Side-chain replacements in a minibinder against an NTF2 family protein

The target was a nuclear transport factor 2 (NTF2) family protein from Hyphomicrobiales.

Target sequence: MQTDDTIEMSKNIPADLPNVIRNFVLRTNAGDSAGVLECFTSDAILSDGDQKYQGRAELAAWDRNDNVGVQSQLTITTWAVFFRGYRIAVKVAGNGFTGTGEMNFQLLDGKIALLSISEANVN

Starting binder sequence: SEIYERYEKFLIDLIKKVIKKNGIDVKNITSVEEVEDLLEEIYDKILKELLKNFDKSFEIVEFLQENFKEIAAELLKELQ

Predicted starting complex, target first:
């Protein structure tokens, strides 16, 4: 039986984006850290500003410190395909960074192999 | 600029390794555009090989994306 407390937050996530990118956003917004980490290849590399993370343990730390662990809520505003990559403009809310940014995804075998996060407003 | 030259040389050598390792026929490639098409076709193989050499992977991927035409032109010279 559905109640108001169980209303699932629905975001405007473009259907044309690869499933793994859609899942990354949905799982981040749902607070699903294990699901977020499953979006990445085992040796994936993430850059967030000047910080770089490689592999599951470091990505888990990033997720705790800067993503799900700070209740990040991502809203995709626009996207484009640029030379074998997906460039996505996002609004970020939560207890960490708030503002707009850009996420650049490189995929390998349907998973995120590289993710570069640039923030337009770090105030 | 030593970093730029190192990234370019590393990428060219890595791409040539991918071409040879996968038996890709490049005999009929005569233009930068055709090299660009090849690189897009084999990009996943390039990325897999690049990730084995992690410590500079982001810089090298960004370098490739920002200098794609120049890399294709340099690769063409080495294929001829």
């Amino acid at each position: 039986m559905q109640t108001d407390d169980t209303i699932e937050m629905s975001k405007n996530i473009p259907a044309d984006l690869p499933n793994v990118i859609r899942n990354f956003v949905l799982r981040t917004n749902a607070g699903d850290s294990a699901g977020v980490l499953e979006c990445f290849t085992s040796d994936a590399i993430l850059s967030d500003g000047d910080q770089k993370y490689q592999g599951r343990a470091e990505l888990a730390a990033w997720d705790r410190n800067d993503n799900v662990g700070v209740q990040s809520q991502l809203t995709i505003t626009t996207w484009a395909v640029f030379f074998r990559g997906y460039r996505i403009a996002v609004k970020v809310a939560g207890n960490g960074f708030t503002g707009t940014g850009e996420m650049n995804f490189q995929l390998l075998d349907g998973k995120i192999a590289l993710l570069s996060i640039s923030e337009a407003n770090v105030n | 600029s030593e970093i730029y030259e190192r990234y370019e040389k590393f990428l060219i050598d890595l791409i040539k390794k991918v071409i040879k390792k996968n038996g890709i026929d490049v005999k009929n490639i005569t233009s930068v555009e055709e090299v660009e098409d090849l690189l897009e076709e084999i990009y996943d193989k390039i990325l897999k090989e690049l990730l084995k050499n992690f410590d500079k992977s982001f810089e090298i991927v960004e370098f490739l994306q920002e200098n794609f035409k120049e890399i294709a032109a340099e690769l063409l010279k080495e294929l001829q």

All structures and outcomes below were predicted by computation, and none was tested experimentally.

The first mutant, F54V, was predicted to be inconsequential. On the binder's third helix, valine touched the target's I45 and Q54 just as phenylalanine had, suggesting that a smaller hydrophobic group sufficed. The starting design remained the template, the best design so far.

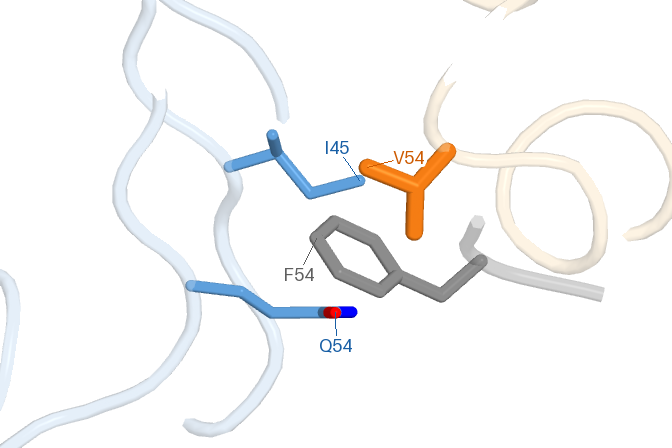
F54V beside target I45 and Q54, with the old side chain gray, the new one orange and target residues blue. These views use one predicted model apiece and draw its polar contacts as dashes; the text follows the consensus of the predictions, so the two can differ.

With F54G and F58W together, predicted affinity stayed where it was. Glycine only grazed target I45 and Q54. Tryptophan, one turn along, kept target L114 and S116 but gave up I45, L46, S47 and L115. Neither original ring appeared essential, and the template was unchanged.

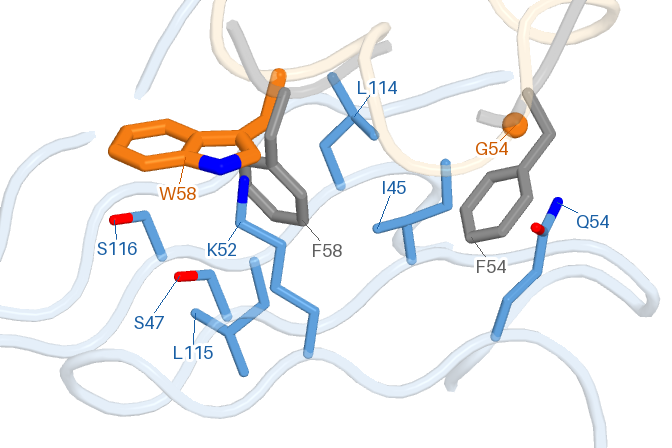
F54G and F58W with target I45, S47, Q54, L114 and S116.

The pair F54N and E62K seemed not to matter for predicted binding. Asparagine merely brushed target I45, while lysine lost the glutamate's faint contact with target S116. Neither replacement was kept.

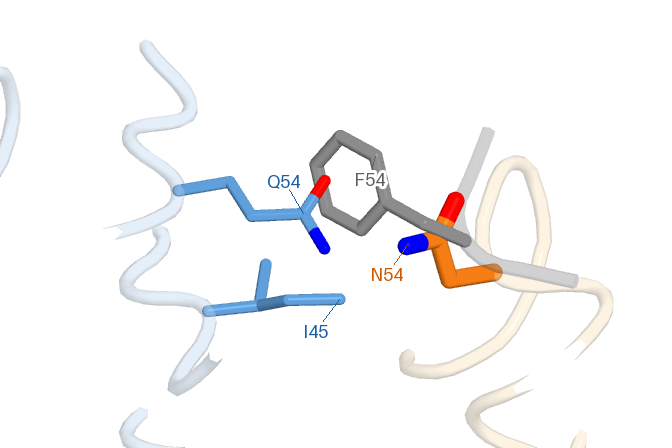
F54N with target I45 and Q54.

Introducing K48H was predicted to leave binding intact. The lysine, on the second helix, had rested against target L108, whereas histidine found no lasting partner. That contact was probably peripheral, and the template kept K48.

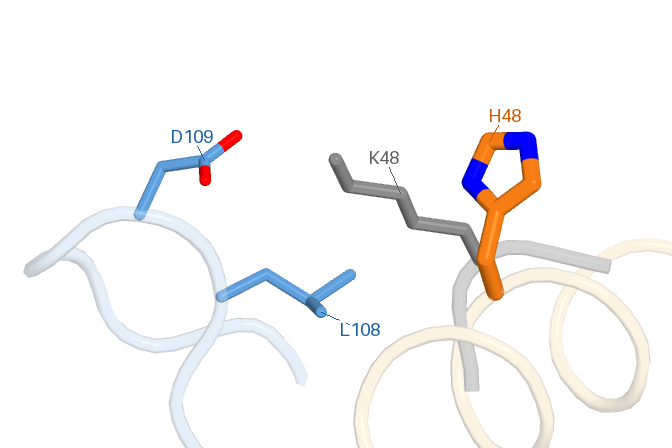
K48H with target L108 and D109.

The F68Q mutant looked like a wash in the model. Glutamine lay against target F83 as phenylalanine had, so this third-helix contact apparently did not need an aromatic ring. The template stayed the same.

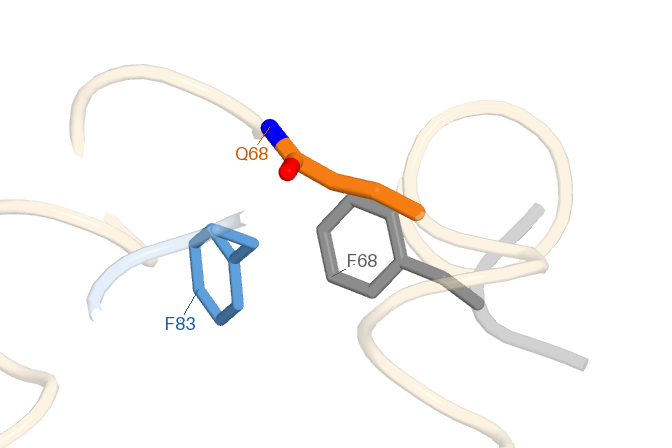
F68Q with target F83.

For F58K, the predicted verdict was beneficial. Phenylalanine had spread across target I45, L46, S47 and L114 through S116, while lysine touched only S116. A flexible, charged side chain may have suited this partly polar strand surface, though the lost contacts did not explain the gain. This mutant became the template.

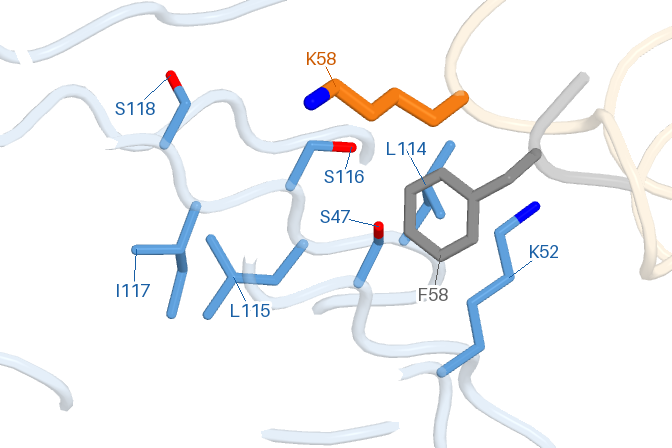
F58K with target S47, K52, L114 and S116.

With Y43D and V61D, predicted affinity fell sharply, and the model could no longer place the binder reliably. On the second helix, Y43 had lain against target F83 and R84 and hydrogen-bonded to Q106. On the third, V61 had met target Q106 and L114. Burying carboxylates in their place was probably costly, though the blame could not be divided. Both were discarded.

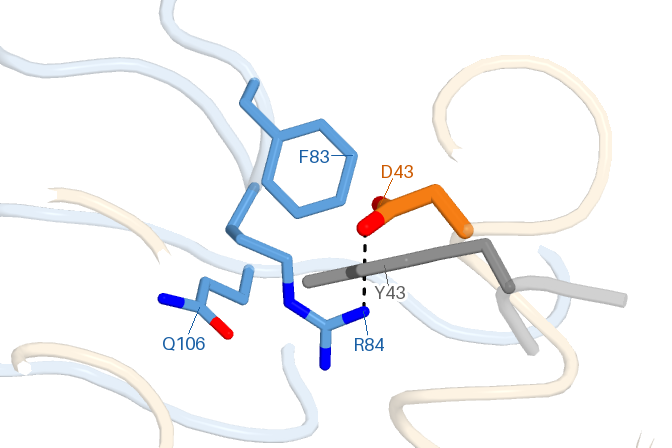
Y43D with target F83, R84 and Q106.

The combination of L51M and F68L seemed to help predicted binding. Methionine, late in the second helix, kept target I45 and A113 but released L114, and leucine still met target F83. Elsewhere, binder E40 reached target R84 and binder F54 reached target Y53. The helices may have settled better, but neither replacement could be credited alone. Both entered the template.

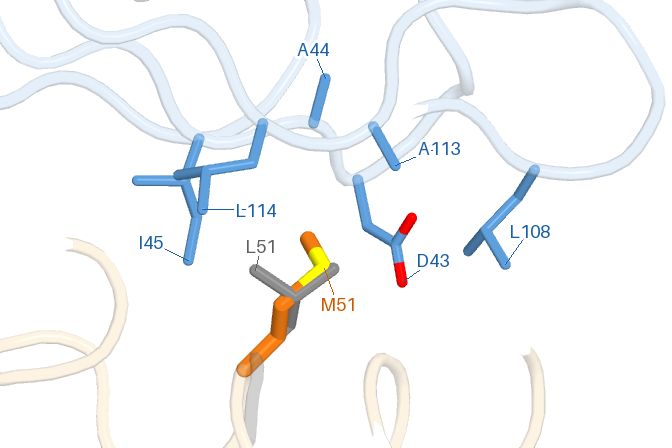
L51M with target D43, I45, A113 and L114.

Introducing V61F and Q65R, both on the third helix, was predicted to lower binding greatly. Phenylalanine added target F83 to the valine's partners. Arginine kept target F82 but lost the glutamine's contact with F83, including a backbone hydrogen bond. Crowding or the missing bond could have been responsible, and new contacts nearby did not compensate. The template was retained.

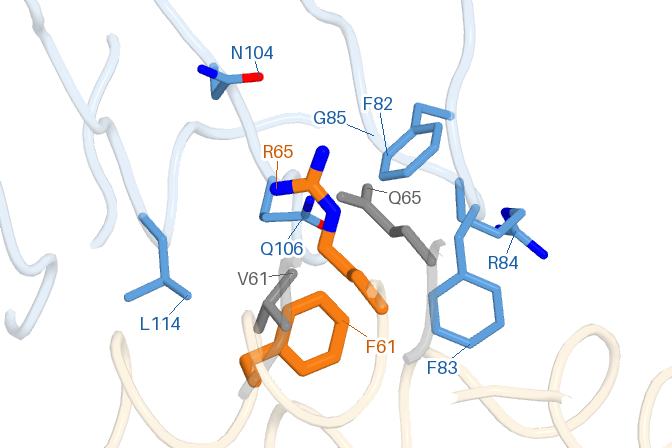
V61F and Q65R with target F82, F83, N104, Q106 and L114.

Made on the current template, the F54V mutant looked like an improvement in the model. Phenylalanine had been touching target I45, K52, Y53 and Q54. Valine kept only I45, and binder D55 lost a backbone hydrogen bond to target K52. The contacts offered no clear reason for the gain, but the earlier neutral result suggested that the effect depended on the surrounding sequence. V54 was carried forward.

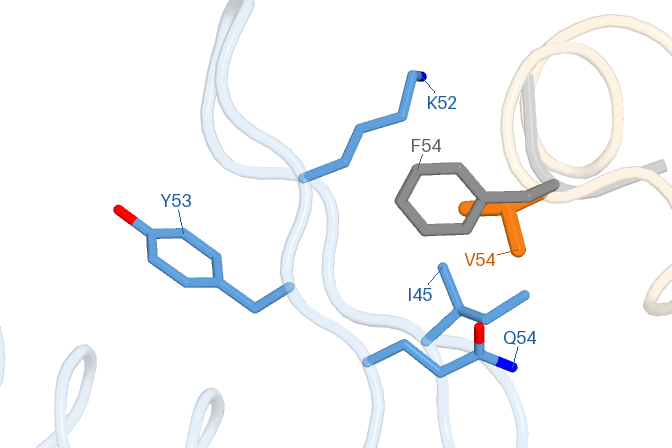
F54V with target I45, K52, Y53 and Q54.

For D44Q with L64N, the predicted verdict was severely detrimental, with no trustworthy placement of the binder. D44, on the second helix, had formed a salt bridge with target R84 and touched L108, despite the like charge of D109 nearby. Binder L64 had lain against target F83. Losing the charge pair, the hydrophobic contact or both could have undone the interface. Neither replacement was kept.

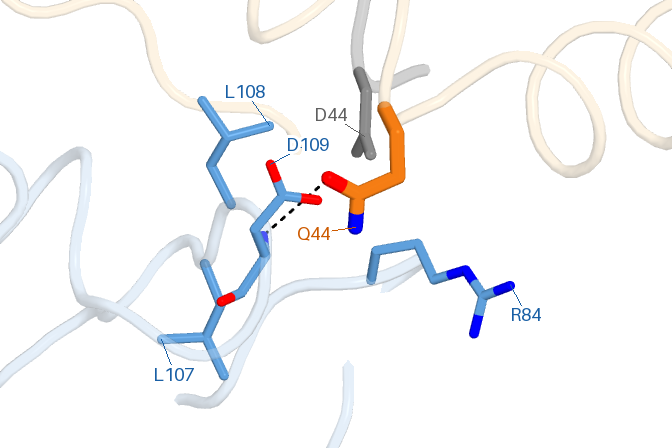
D44Q with target R84, L108 and D109.

With K27S and I71V, predicted affinity rose. Neither position, one in a loop and one on the third helix, held the target before or after. However, binder M51 gained contact with target D43, and binder E66 formed a salt bridge with target R87. The benefit was presumably indirect, and this mutant became the template.

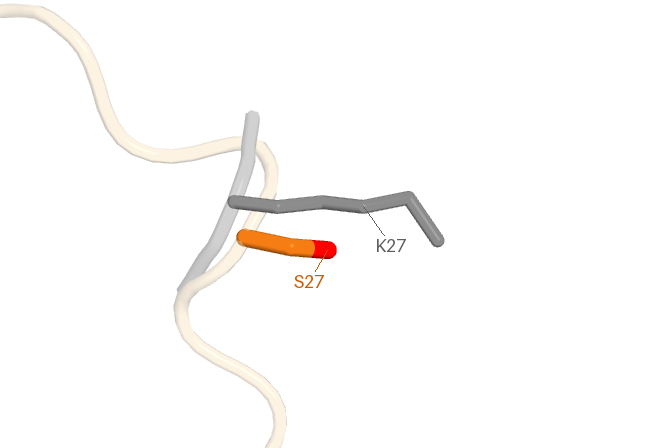
K27S, with no target residue close enough to be drawn.

Q65Y seemed to hurt predicted binding badly. In this template, glutamine touched target F82 and hydrogen-bonded to R87, N104 and the backbone of F83. Tyrosine lay against F82 and F83 but made none of those bonds. An amide can both donate and accept hydrogen bonds within a small space, which likely suited this site better than a bulkier group. Q65 stayed.

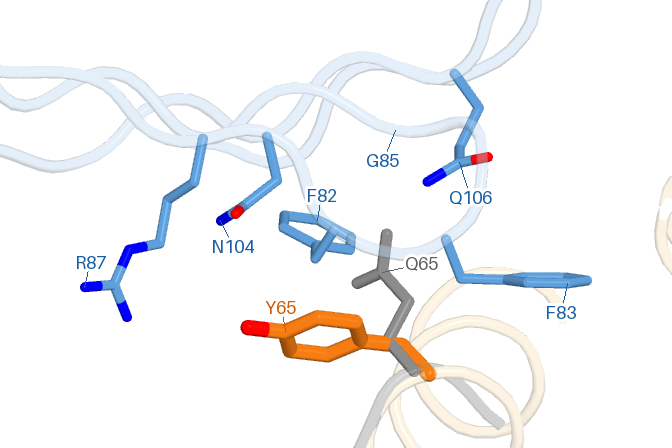
Q65Y with target F82, F83, R87 and N104.

Introducing S57V and K58V was predicted to leave binding about the same. V57 added target I45 to the serine's contact with L114, while V58 kept target S116 and lost S47. Binder E62 gained a hydrogen bond to S116, but binder E59 and Q65 lost their links to target K52 and R87, respectively. Gains and losses may have cancelled, and the template stood.

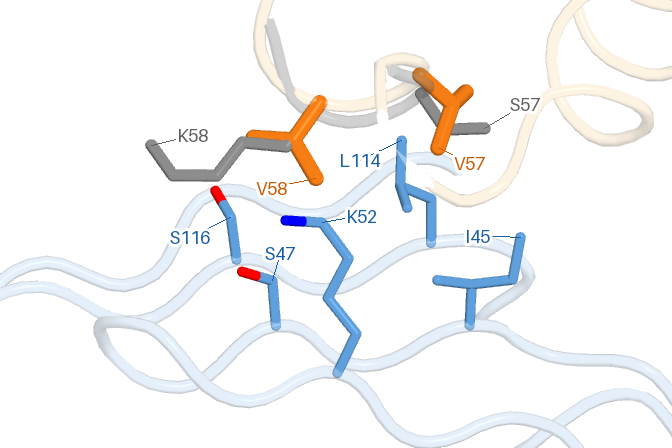
S57V and K58V with target I45, S47, L114 and S116.

The E40D mutant looked like a step backward in the model. On the second helix, aspartate kept the contact with target F83 and the backbone hydrogen bond to R84, and exchanged packing against R84 for a salt bridge. Binder M51 also lost target D43. The new charge pair was evidently no guarantee of improvement, and the template kept E40.

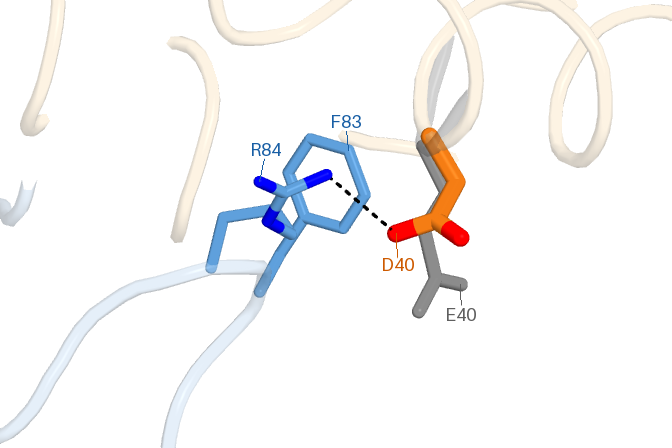
E40D with target F83 and R84.

For M51Q, the predicted verdict was detrimental. Methionine had nestled against target D43, I45 and A113. Glutamine still touched I45 and hydrogen-bonded to the backbones of D43 and A113, while its own backbone bonded to target Q54. Those bonds perhaps failed to repay the cost of drawing an amide out of water onto a hydrophobic patch. M51 was retained.

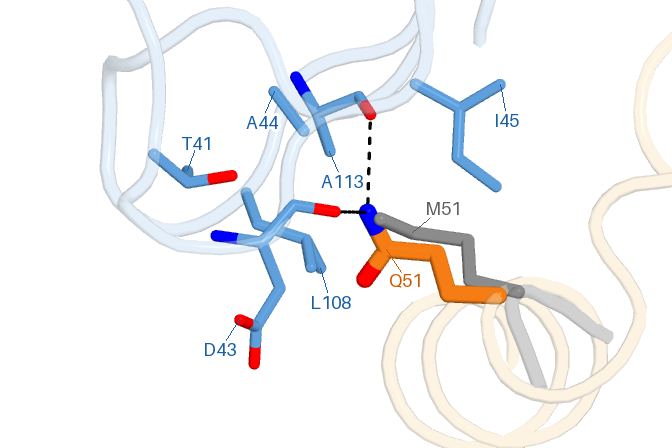
M51Q with target D43, I45 and A113.

With V61G, predicted affinity fell steeply. Valine had fitted against target Q106 and L114, whereas glycine scarcely reached Q106. Binder L47 and M51 picked up L114, but binder Q65 lost its hold on target F82, F83 and R87. Glycine probably left a gap and may have loosened the helix, so V61 stayed.

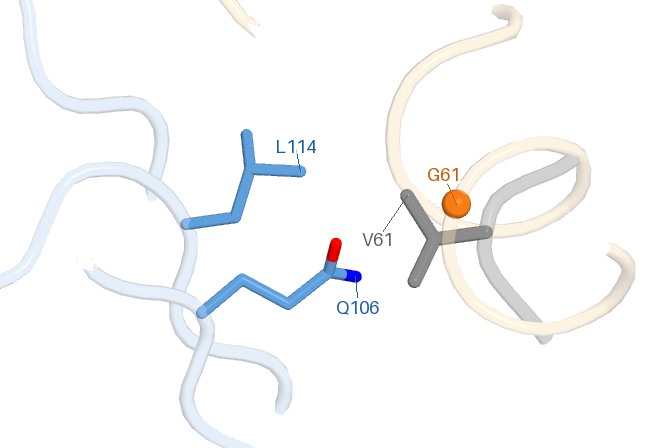
V61G with target Q106 and L114.

Together, E2K, Y4F, Y7N and E40D seemed to help predicted binding. The first three lay on the first helix and had no stable target contacts before or after. D40 again formed a salt bridge with target R84, while binder E59 lost its own with target K52. Since E40D alone had been unfavorable, the first-helix replacements presumably contributed, in a way the contacts did not reveal. All four entered the template.

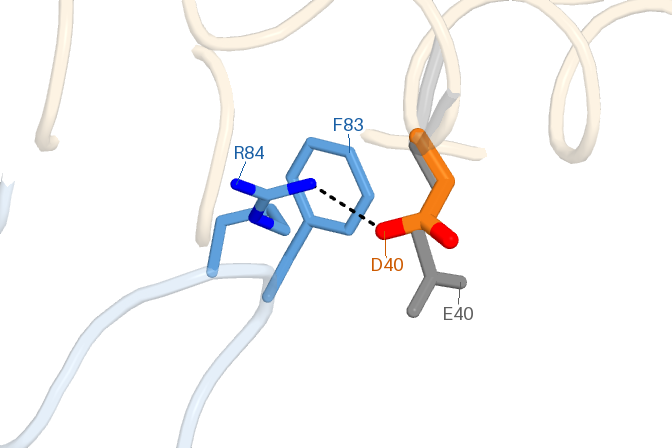
E40D with target F83 and R84.

Introducing D55E was predicted to leave binding intact. On the third helix, the longer glutamate rested against target K52, which aspartate had only skimmed. It formed no salt bridge, and the extra contact apparently added little. The template kept D55.

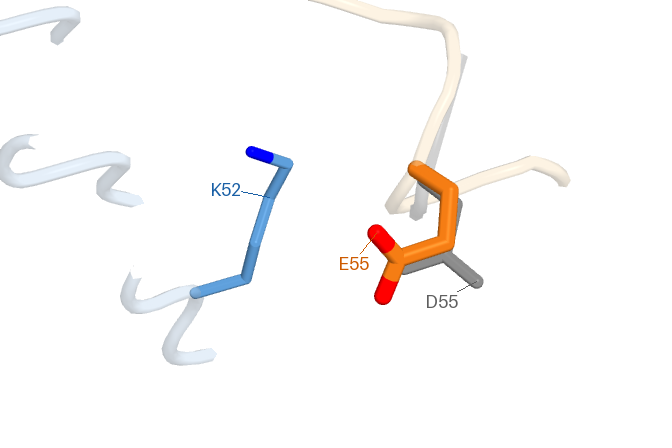
D55E with target K52.

The best design overall was therefore the last template, carrying E2K, Y4F, Y7N, K27S, E40D, L51M, F54V, F58K, F68L and I71V. It was predicted to bind far better than the starting design, with a confidently modelled interface.

Final binder sequence: SKIFERNEKFLIDLIKKVIKKNGIDVSNITSVEEVEDLLDEIYDKILKELMKNVDKSKEIVEFLQENLKEVAAELLKELQ

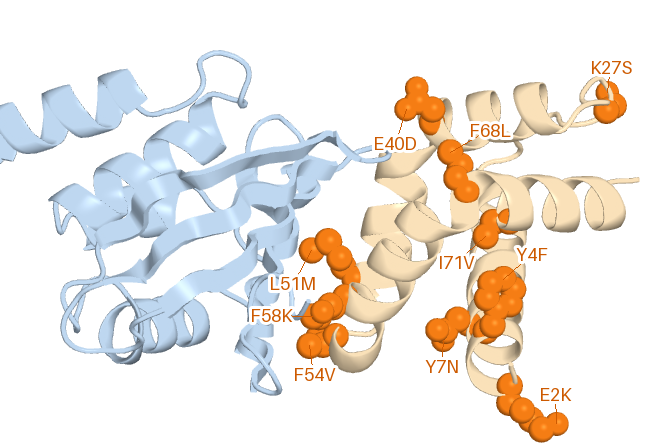
The final complex, with the target pale blue, the binder pale orange and side chains that differ from the start as orange spheres.

Overall, the predictions favored a binder that laid its second and third helices across the target's strands and the F83–R84 loop. The clearest needs were a compact hydrophobic valine at binder position 61, against target Q106 and L114, and glutamine at 65, hydrogen-bonding to target R87, N104 and the F83 backbone. The predictions also supported keeping binder Y43 against target F83, R84 and Q106, acidic D44 paired with target R84, and hydrophobic L64 against target F83, although these were changed only in pairs.

Around that core, the model favored a hydrophobic residue at binder position 51 for target I45 and A113, and needed no aromatic ring at 54, 58 or 68, where valine, lysine and leucine served. Positions 48 and 55 tolerated the replacements tried, while aspartate at 40 was favored only alongside the first-helix changes. The predictions argued against glycine at 61, tyrosine at 65 and glutamine at 51, and against the paired replacements that put charge at 43 and 61, added bulk at 61 and 65, or made 44 and 64 neutral and polar.